Interviewer: A tryptophan sits on a helix of our target, a SUKH-4 immunity protein from an unclassified Streptomyces, at a site shared with phenylalanines and acidic loops.

The target's sequence is MNDIVRWRADRAGVVSDVPARRFLLDHGLPESTILFEADREPSEVFSTEIGDEILRIGSFDDDFDFFLDVGTGEVLFGTDRDPEPVFANTSLSAFVACVRWVDAEFPFYSSSDDTQVKWAAGQQAREVLRSVDLACIEAPEGFWTSFAHDVAIGDYYEGSS

The two-helix minibinder starts as METKDERLKKALRKQIEKKQKKLEYVTELAKNTDDPELKEALEEIAESFKAMITFFQRILKRVEKQ

Structure prediction before any mutation:
Amino acid sequence: MNDIVRWRADRAGVVSDVPARRFLLDHGLPESTILFEADREPSEVFSTEIGDEILRIGSFDDDFDFFLDVGTGEVLFGTDRDPEPVFANTSLSAFVACVRWVDAEFPFYSSSDDTQVKWAAGQQAREVLRSVDLACIEAPEGFWTSFAHDVAIGDYYEGSS
Amino acid sequence: METKDERLKKALRKQIEKKQKKLEYVTELAKNTDDPELKEALEEIAESFKAMITFFQRILKRVEKQ
Repeated sequence: MNDIVRWRADRAGVVSDVPARRFLLDHGLPESTILFEADREPSEVFSTEIGDEILRIGSFDDDFDFFLDVGTGEVLFGTDRDPEPVFANTSLSAFVACVRWVDAEFPFYSSSDDTQVKWAAGQQAREVLRSVDLACIEAPEGFWTSFAHDVAIGDYYEGSS
Repeated sequence: METKDERLKKALRKQIEKKQKKLEYVTELAKNTDDPELKEALEEIAESFKAMITFFQRILKRVEKQ
């Protein structure tokens, strides 16, 4: 099921980055994917330690958060208990493209597949993610870098989600 | 009944433990690999896992201090 959570104009108004605001209004967020579950409830805007304003757009695995920087449109990963989230994507549209690609591709292999099959899947994931958003795979502490490495070592097999 | 903070601590400890096991695996594989290009790639993966472990550990420390 590929339901969409589109934002109302009054909710989207807190997002000053025009591309992100328009994306939320016109396209919305996928309701539920392997890596991302969209919020249905309004989220408050927080400040990071350096003064960036972010808001929660959904969760990873129930307990971790994806945030949108309302001024830049960047997507970040972390929790509301830490003022220093890590980078995920340069834009909301890139983030949605990445999570949708994973949803379409999963499972990447069987748990019993050879190490070489798993490694190749991880390299493919890096190449696709790079083609969507180069920055998302450049930082060693970024969300997508960690994801692609997890694919390469066998973490995303049939039945793992 | 488990609080939100207790659930988050458990999730963080789980993620840290999982990444530490993955780091041990990748580190051992890099030591036993003769191909210098593959060895370098494995060392990059190890650095990425270390960075994520540090990130999760920082969050856990903040949650534990409240």

What are your answers based on?

Designer: Structures and binding changes all come from computer predictions, with nothing measured at the bench. Each step alters the best design so far, the incumbent, and is compared with it.

Interviewer: Ser48, on the binder's second helix, rests against the target's Pro140 and hydrogen-bonds to its backbone. Could S48E weaken the interaction?

Designer: Unlikely; it is predicted to strengthen it. Glu48 hydrogen-bonds to the target's Ser146 and His149 instead, and its longer reach to those partners probably explains the gain. This becomes the incumbent.

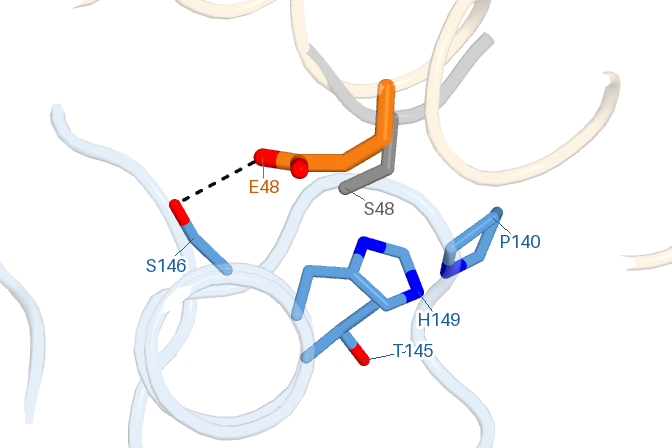
S48E near target Pro140, Ser146 and His149, with the old side chain gray, the new one orange and target residues blue. Throughout, dashed lines are the polar contacts of just the one model drawn; only those that persist from model to model count as bonds in the text.

Interviewer: On the first helix, Lys19 bonds to the target's Ser146 and Asp150, while Val26 grazes its Ile153. Say whether K19M+V26E raises binding.

Designer: It doesn't; predicted binding falls sharply, and the binder has no reliable placement. Losing a salt bridge and adding an acid near an acidic surface could both contribute.

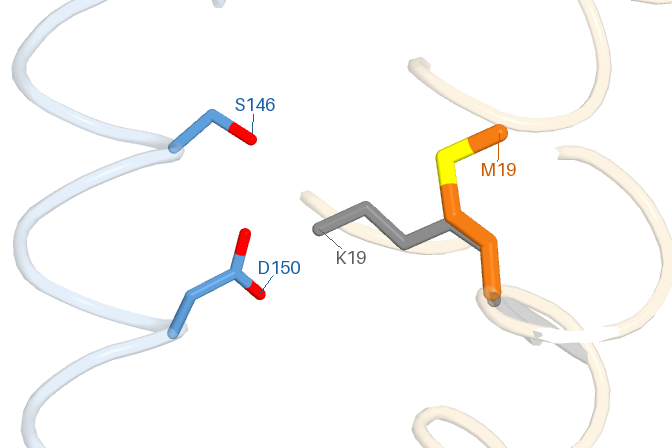
K19M laid onto the incumbent's pose, near target Ser146 and Asp150.

Interviewer: Phe49, on the second helix, lies against the target's His149 and Ile153. What happens to binding with F49H?

Designer: It probably stays level. His49 only brushes the target's Asp150 and Ile153, but binder Lys22, Val26 and Ile45 gain contacts with Ile153, perhaps compensating. The incumbent stays.

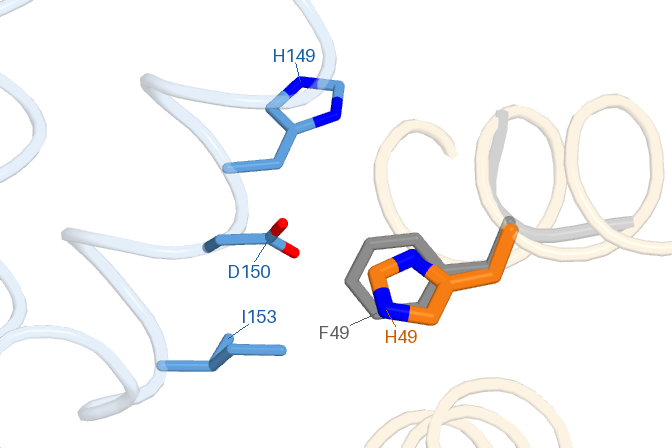
F49H near target His149, Asp150 and Ile153.

Interviewer: Further along, Phe55 meets the target's Phe77 and Val86. I put it to you that F55L would impair recognition. True?

Designer: True, and severely, in the prediction. Leu55 finds no consistent contact. Leucine is hydrophobic too, but apparently lacks the ring's reach into this patch.

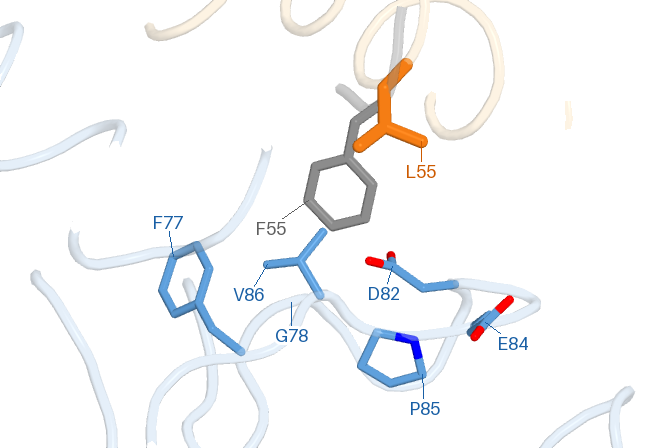
F55L near target Phe77 and Val86.

Interviewer: Its neighbor Phe56 touches the target's Phe64, and Val63, near the helix end, touches the target's Arg81. Any binding penalty from F56Y+V63A?

Designer: Yes, a large predicted one, with no trustworthy pose. The added hydroxyl may suit a nonpolar spot poorly, or alanine may be too small; the pair cannot tell us which.

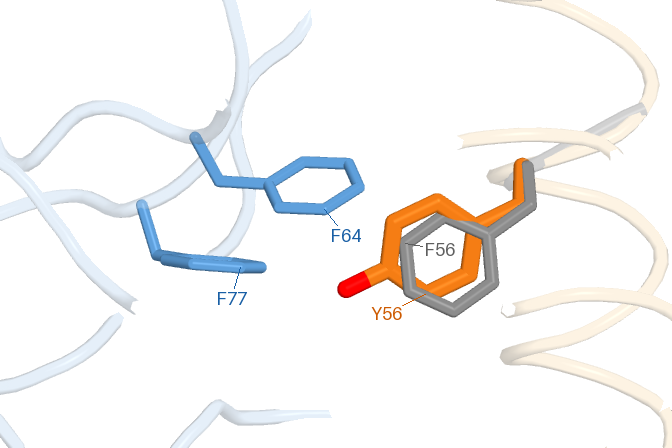
F56Y laid onto the incumbent's pose, near target Phe64 and Phe77.

Interviewer: Leu29, on the first helix, has no consistent target contact, and Leu38, on the second, leans on the target's Trp119. Could L29K+L38Y weaken the interaction?

Designer: Unlikely; the expectation is a stronger one. Lys29 skims the target's Thr115, and Tyr38 stays on Trp119. An aromatic ring may cover tryptophan better, though neither substitution is isolated. Both carry forward.

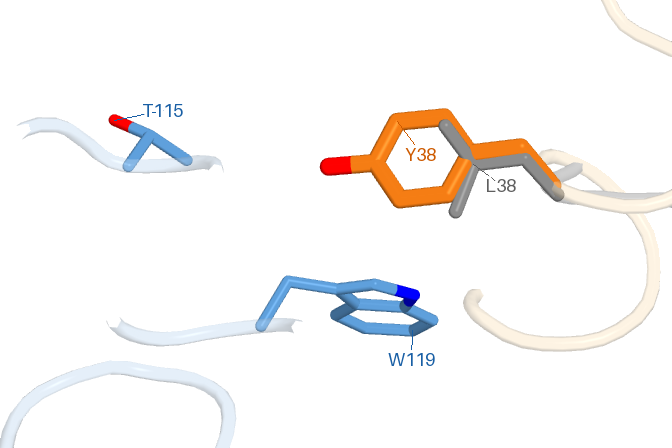
L38Y near target Thr115 and Trp119.

Interviewer: Lys4, early in the first helix, forms a salt bridge with the target's Asp80, close to its like-charged Arg81. Say whether K4R raises binding.

Designer: It doesn't; predicted binding is flat. Arginine preserves both the bridge and the nearby positive pairing, so little seems to change. Lys4 stays.

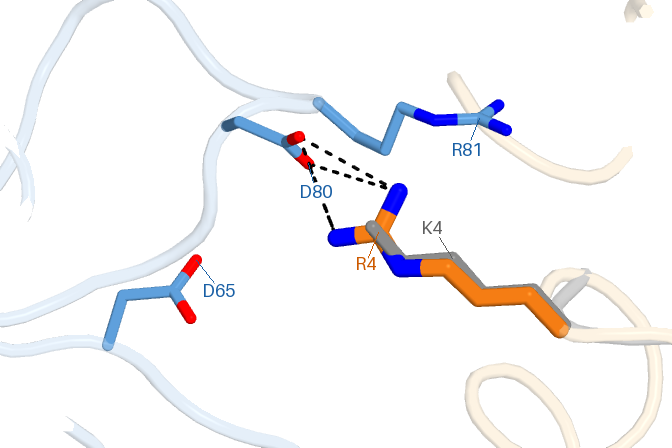
K4R near target Asp80 and Arg81.

Interviewer: Binder Phe49 still lies on the target's His149 and Ile153, while Met52, a turn along, grazes its Glu141 and Ser146. What happens with F49H+M52F?

Designer: Binding probably improves. His49 again makes only light contact, but Phe52 nestles against the target's Phe77, Val86, Glu141, Gly142 and Ser146. Since F49H alone is neutral on an earlier incumbent, the new ring likely drives the gain by filling that space. Both are kept, although binder Lys22 loses its bridge to the target's Asp150.

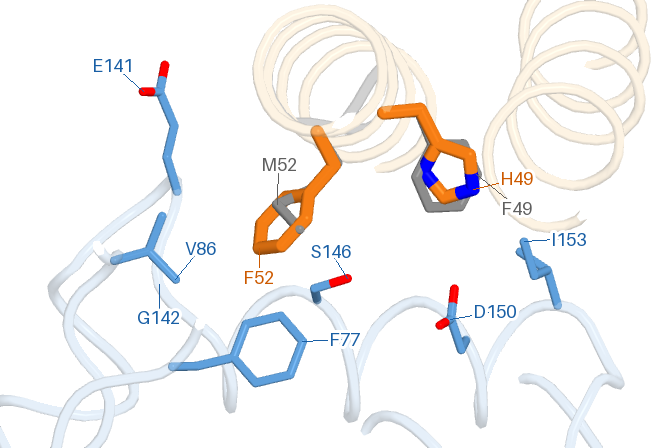
F49H+M52F near target Phe77, Val86, Glu141, Ser146 and Ile153.

Interviewer: Ile59, late in the second helix, sits against the target's loop residues Thr79 and Asp82. I59H would impair recognition: true?

Designer: True, with a steep predicted drop. His59 hydrogen-bonds to both residues, yet binder Arg58 loses its salt bridge to the target's Glu84. The ring may fit this loop poorly, and new hydrogen bonds need not repay the cost of displacing water.

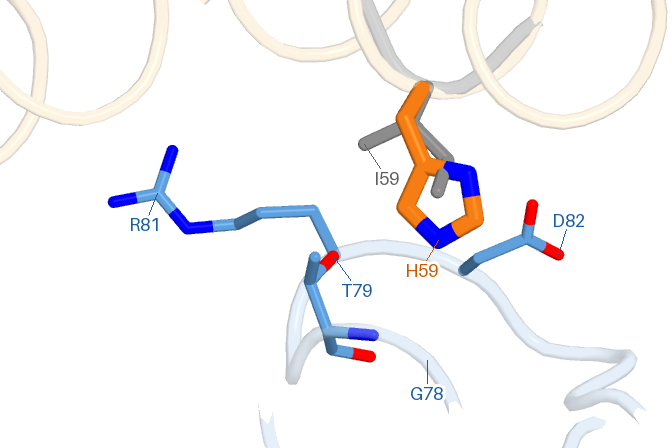
I59H near target Thr79 and Asp82.

Interviewer: Binder Glu48 bonds to the target's Ser146 and His149, near its like-charged Asp150, and Phe56 now touches its Phe64 and Phe77. Any penalty from E48I+F56I?

Designer: Yes, a heavy computed penalty, and no dependable pose. Isoleucine offers neither glutamate's hydrogen bonds nor phenylalanine's flat face, so either loss could be responsible.

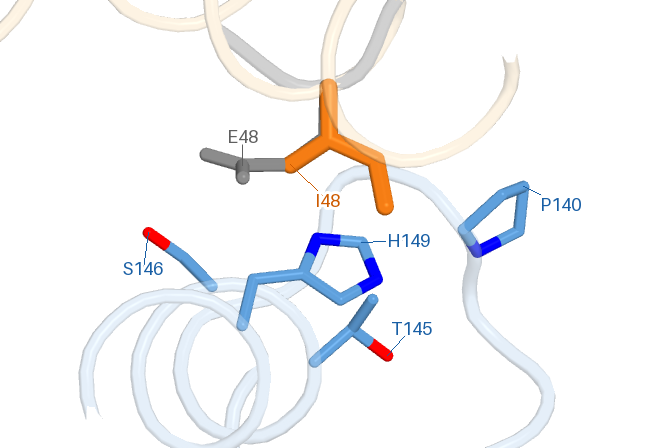
E48I laid onto the incumbent's pose, near target Ser146 and His149.

Interviewer: Arg7, on the first helix, has a salt bridge to the target's Asp63. Could R7Q weaken the interaction?

Designer: Unlikely; predicted binding stays similar. Gln7 hardly reaches Asp63, and binder Lys4 loses its bridge to the target's Asp80, suggesting that these outlying charge pairs contribute little. The incumbent stands.

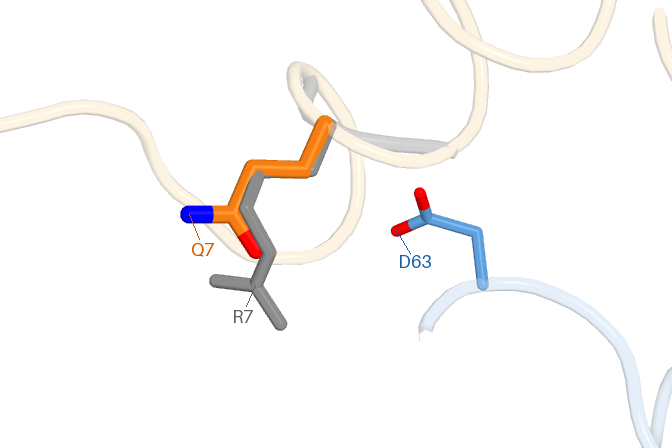
R7Q near target Asp63.

Interviewer: Take that same bridging arginine, and say whether R7H raises binding.

Designer: It doesn't; modelled binding is unchanged, so Arg7 remains. His7 only grazes the target's Asp63, while binder Gln66 gains a hydrogen bond to its Arg81. Again the bridge looks dispensable.

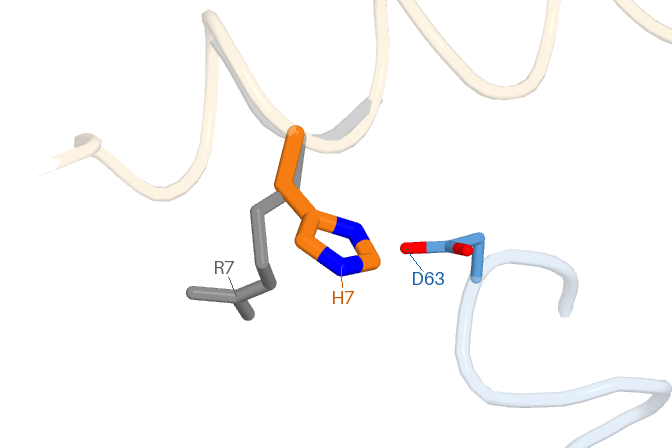
R7H near target Asp63.

Interviewer: Binder Arg7 still pairs with the target's Asp63, and Ile59 still rests on its Thr79 and Asp82. What happens with R7L+I59K?

Designer: Binding probably deteriorates badly, and no convincing pose emerges. Given the tolerance at position 7 so far, I suspect Lys59, despite the aspartate nearby, but neither substitution is tested alone.

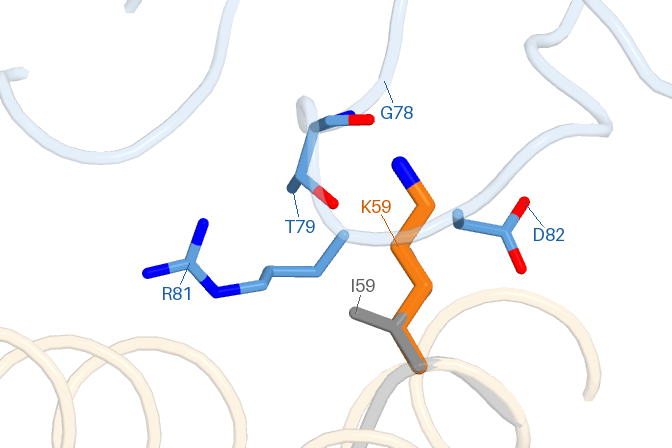
I59K laid onto the incumbent's pose, near target Thr79 and Asp82.

Interviewer: Binder Tyr38 covers the target's Trp119, and Phe56 spans its Phe64 and Phe77. Suppose I claim Y38L+F56L would impair recognition. True?

Designer: True; the predicted loss is large. Leu38 still touches Trp119, but Leu56 retains only Phe64, and binder Leu42 loses contact with Trp119. Removing two rings plausibly loosens both patches, though their shares are unknown.

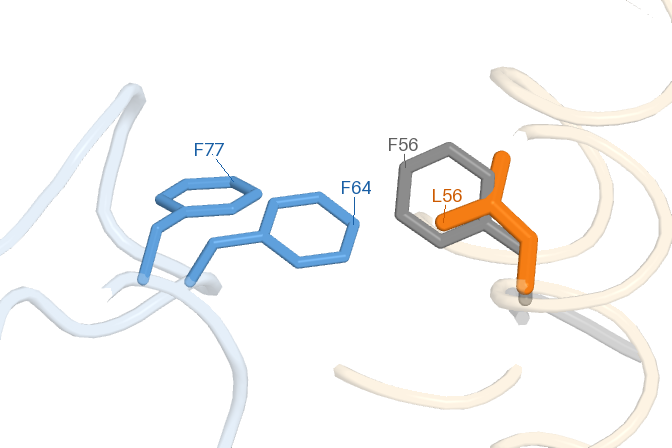
F56L near target Phe64 and Phe77.

Interviewer: Back to binder Ile59, against the target's Thr79 and Asp82. Any penalty from I59L?

Designer: Yes, a clear predicted penalty, though milder than histidine's. Leu59 keeps Asp82 and loses Thr79. The two side chains are isomers, so shape probably matters here, with isoleucine's branch nearer the backbone fitting better.

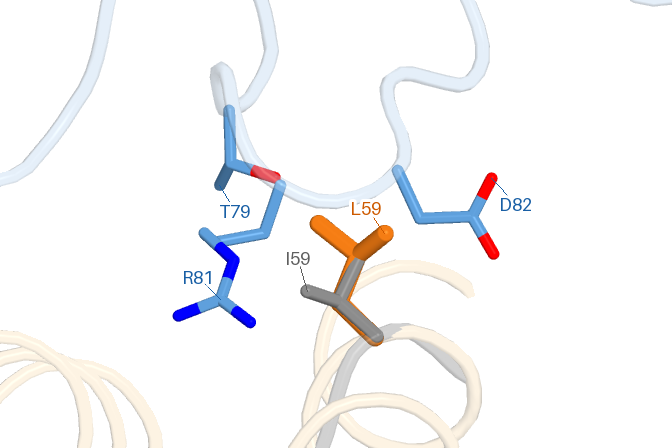
I59L near target Thr79 and Asp82.

Interviewer: Besides Arg7's bridge to the target's Asp63, there is Glu44 on the second helix, skimming the target's His149. Could R7N+E44Q weaken the interaction?

Designer: Unlikely; it should stay similar in the model. Asn7 and Gln44 each make just glancing contact with those same partners. Neither charge appears essential, and the incumbent is retained.

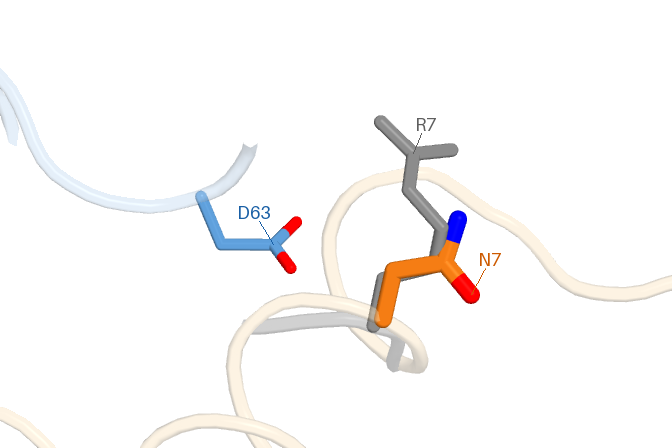
R7N near target Asp63.

Interviewer: Next door, binder Ile45 lies against the target's Trp119 and His149. Say whether I45H raises binding.

Designer: It doesn't; predicted binding drops a long way. His45 hydrogen-bonds to His149 but leaves Trp119, and binder Glu48 loses its bond to the target's Ser146. A polar ring seems a poor replacement for nonpolar packing here.

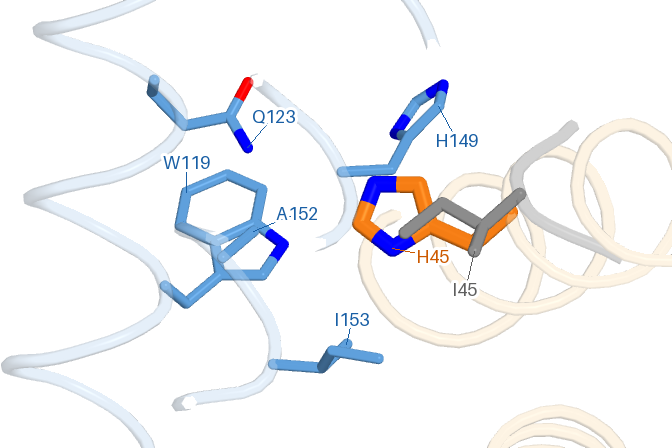
I45H near target Trp119 and His149.

Interviewer: On the first helix, Lys22 touches the target's Ile153, bonds to its backbone and bridges to Asp155. On the second, Ala51 touches the target's Glu141. What happens with K22L+A51I?

Designer: Binding probably deteriorates, clearly but not drastically. Leu22 keeps Ile153 without either polar bond. Ile51 stays on Glu141, while binder Phe52 loses the target's Phe77. The missing lysine bonds are a plausible cause, but so is the added bulk.

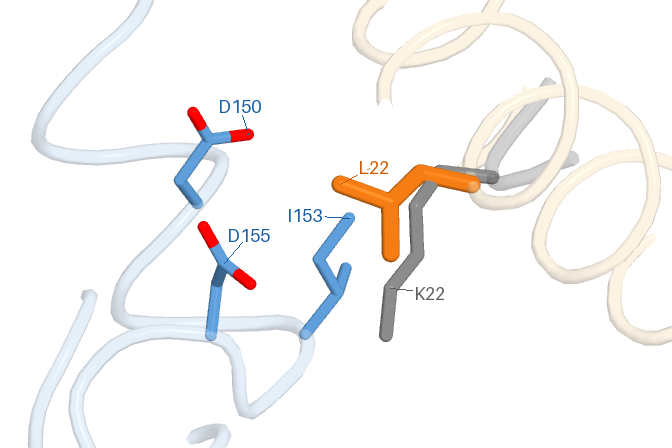
K22L near target Ile153 and Asp155.

Interviewer: Binder Leu42 rests on the target's Trp119, and Ala51 on its Glu141. L42I+A51V would impair recognition: true?

Designer: Not true; predicted recognition holds steady. Ile42 and Val51 keep those partners, so modest nonpolar changes seem tolerated. Binder Phe52 loses the target's Phe77 here too, which makes that loss a weak explanation for the previous step. The incumbent stays.

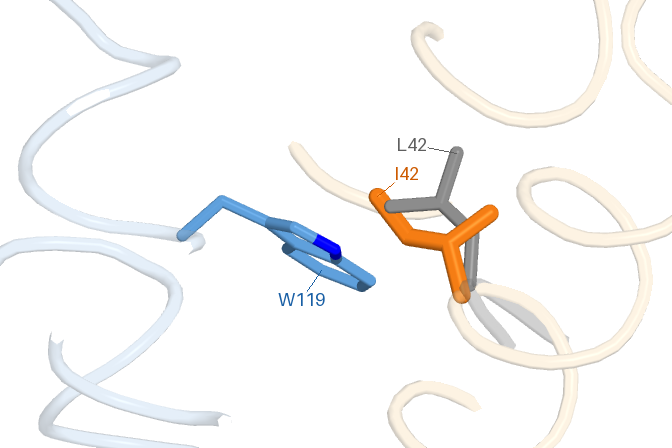
L42I near target Trp119.

Interviewer: Which design comes out best overall?

Designer: The one carrying L29K+L38Y+S48E+F49H+M52F. It is predicted to bind far better than the start, with a confidently modelled interface.

Its sequence is METKDERLKKALRKQIEKKQKKLEYVTEKAKNTDDPEYKEALEEIAEEHKAFITFFQRILKRVEKQ

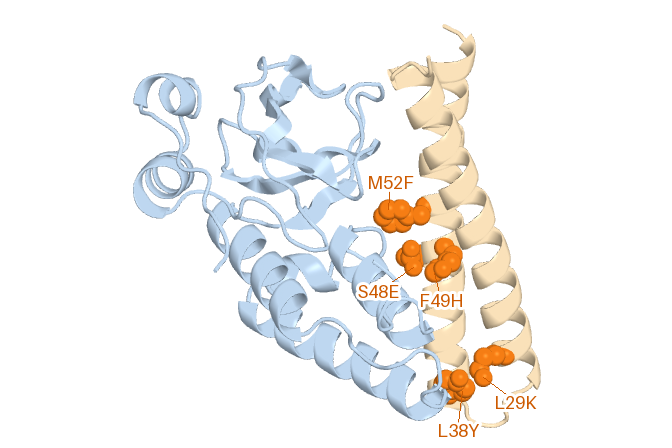
The final complex, with the target pale blue, the binder pale orange and side chains that differ from the start as orange spheres.

Interviewer: So what does this target want from a binder?

Designer: The predictions favor a largely nonpolar face on the second helix. Phenylalanines at binder positions 52, 55 and 56 cover the target's patch of Phe64, Phe77 and Val86, although the evidence for 56 comes only from paired substitutions. Ile45 and probably Tyr38 suit the target's Trp119, and Ile59 fits its loop at Thr79 and Asp82.

They also favor polar partners for the neighboring target surface: binder Glu48 for Ser146 and His149 and, less certainly, Lys19 and Lys22 for Asp150 and Asp155. Binder positions 4, 7, 42, 44, 49 and 51 tolerate some variation.

Avoid shrinking the aromatic cluster, reshaping Ile59, or trading the isoleucines at 45 and 59 for histidine, whose new hydrogen bonds come with much weaker predicted binding.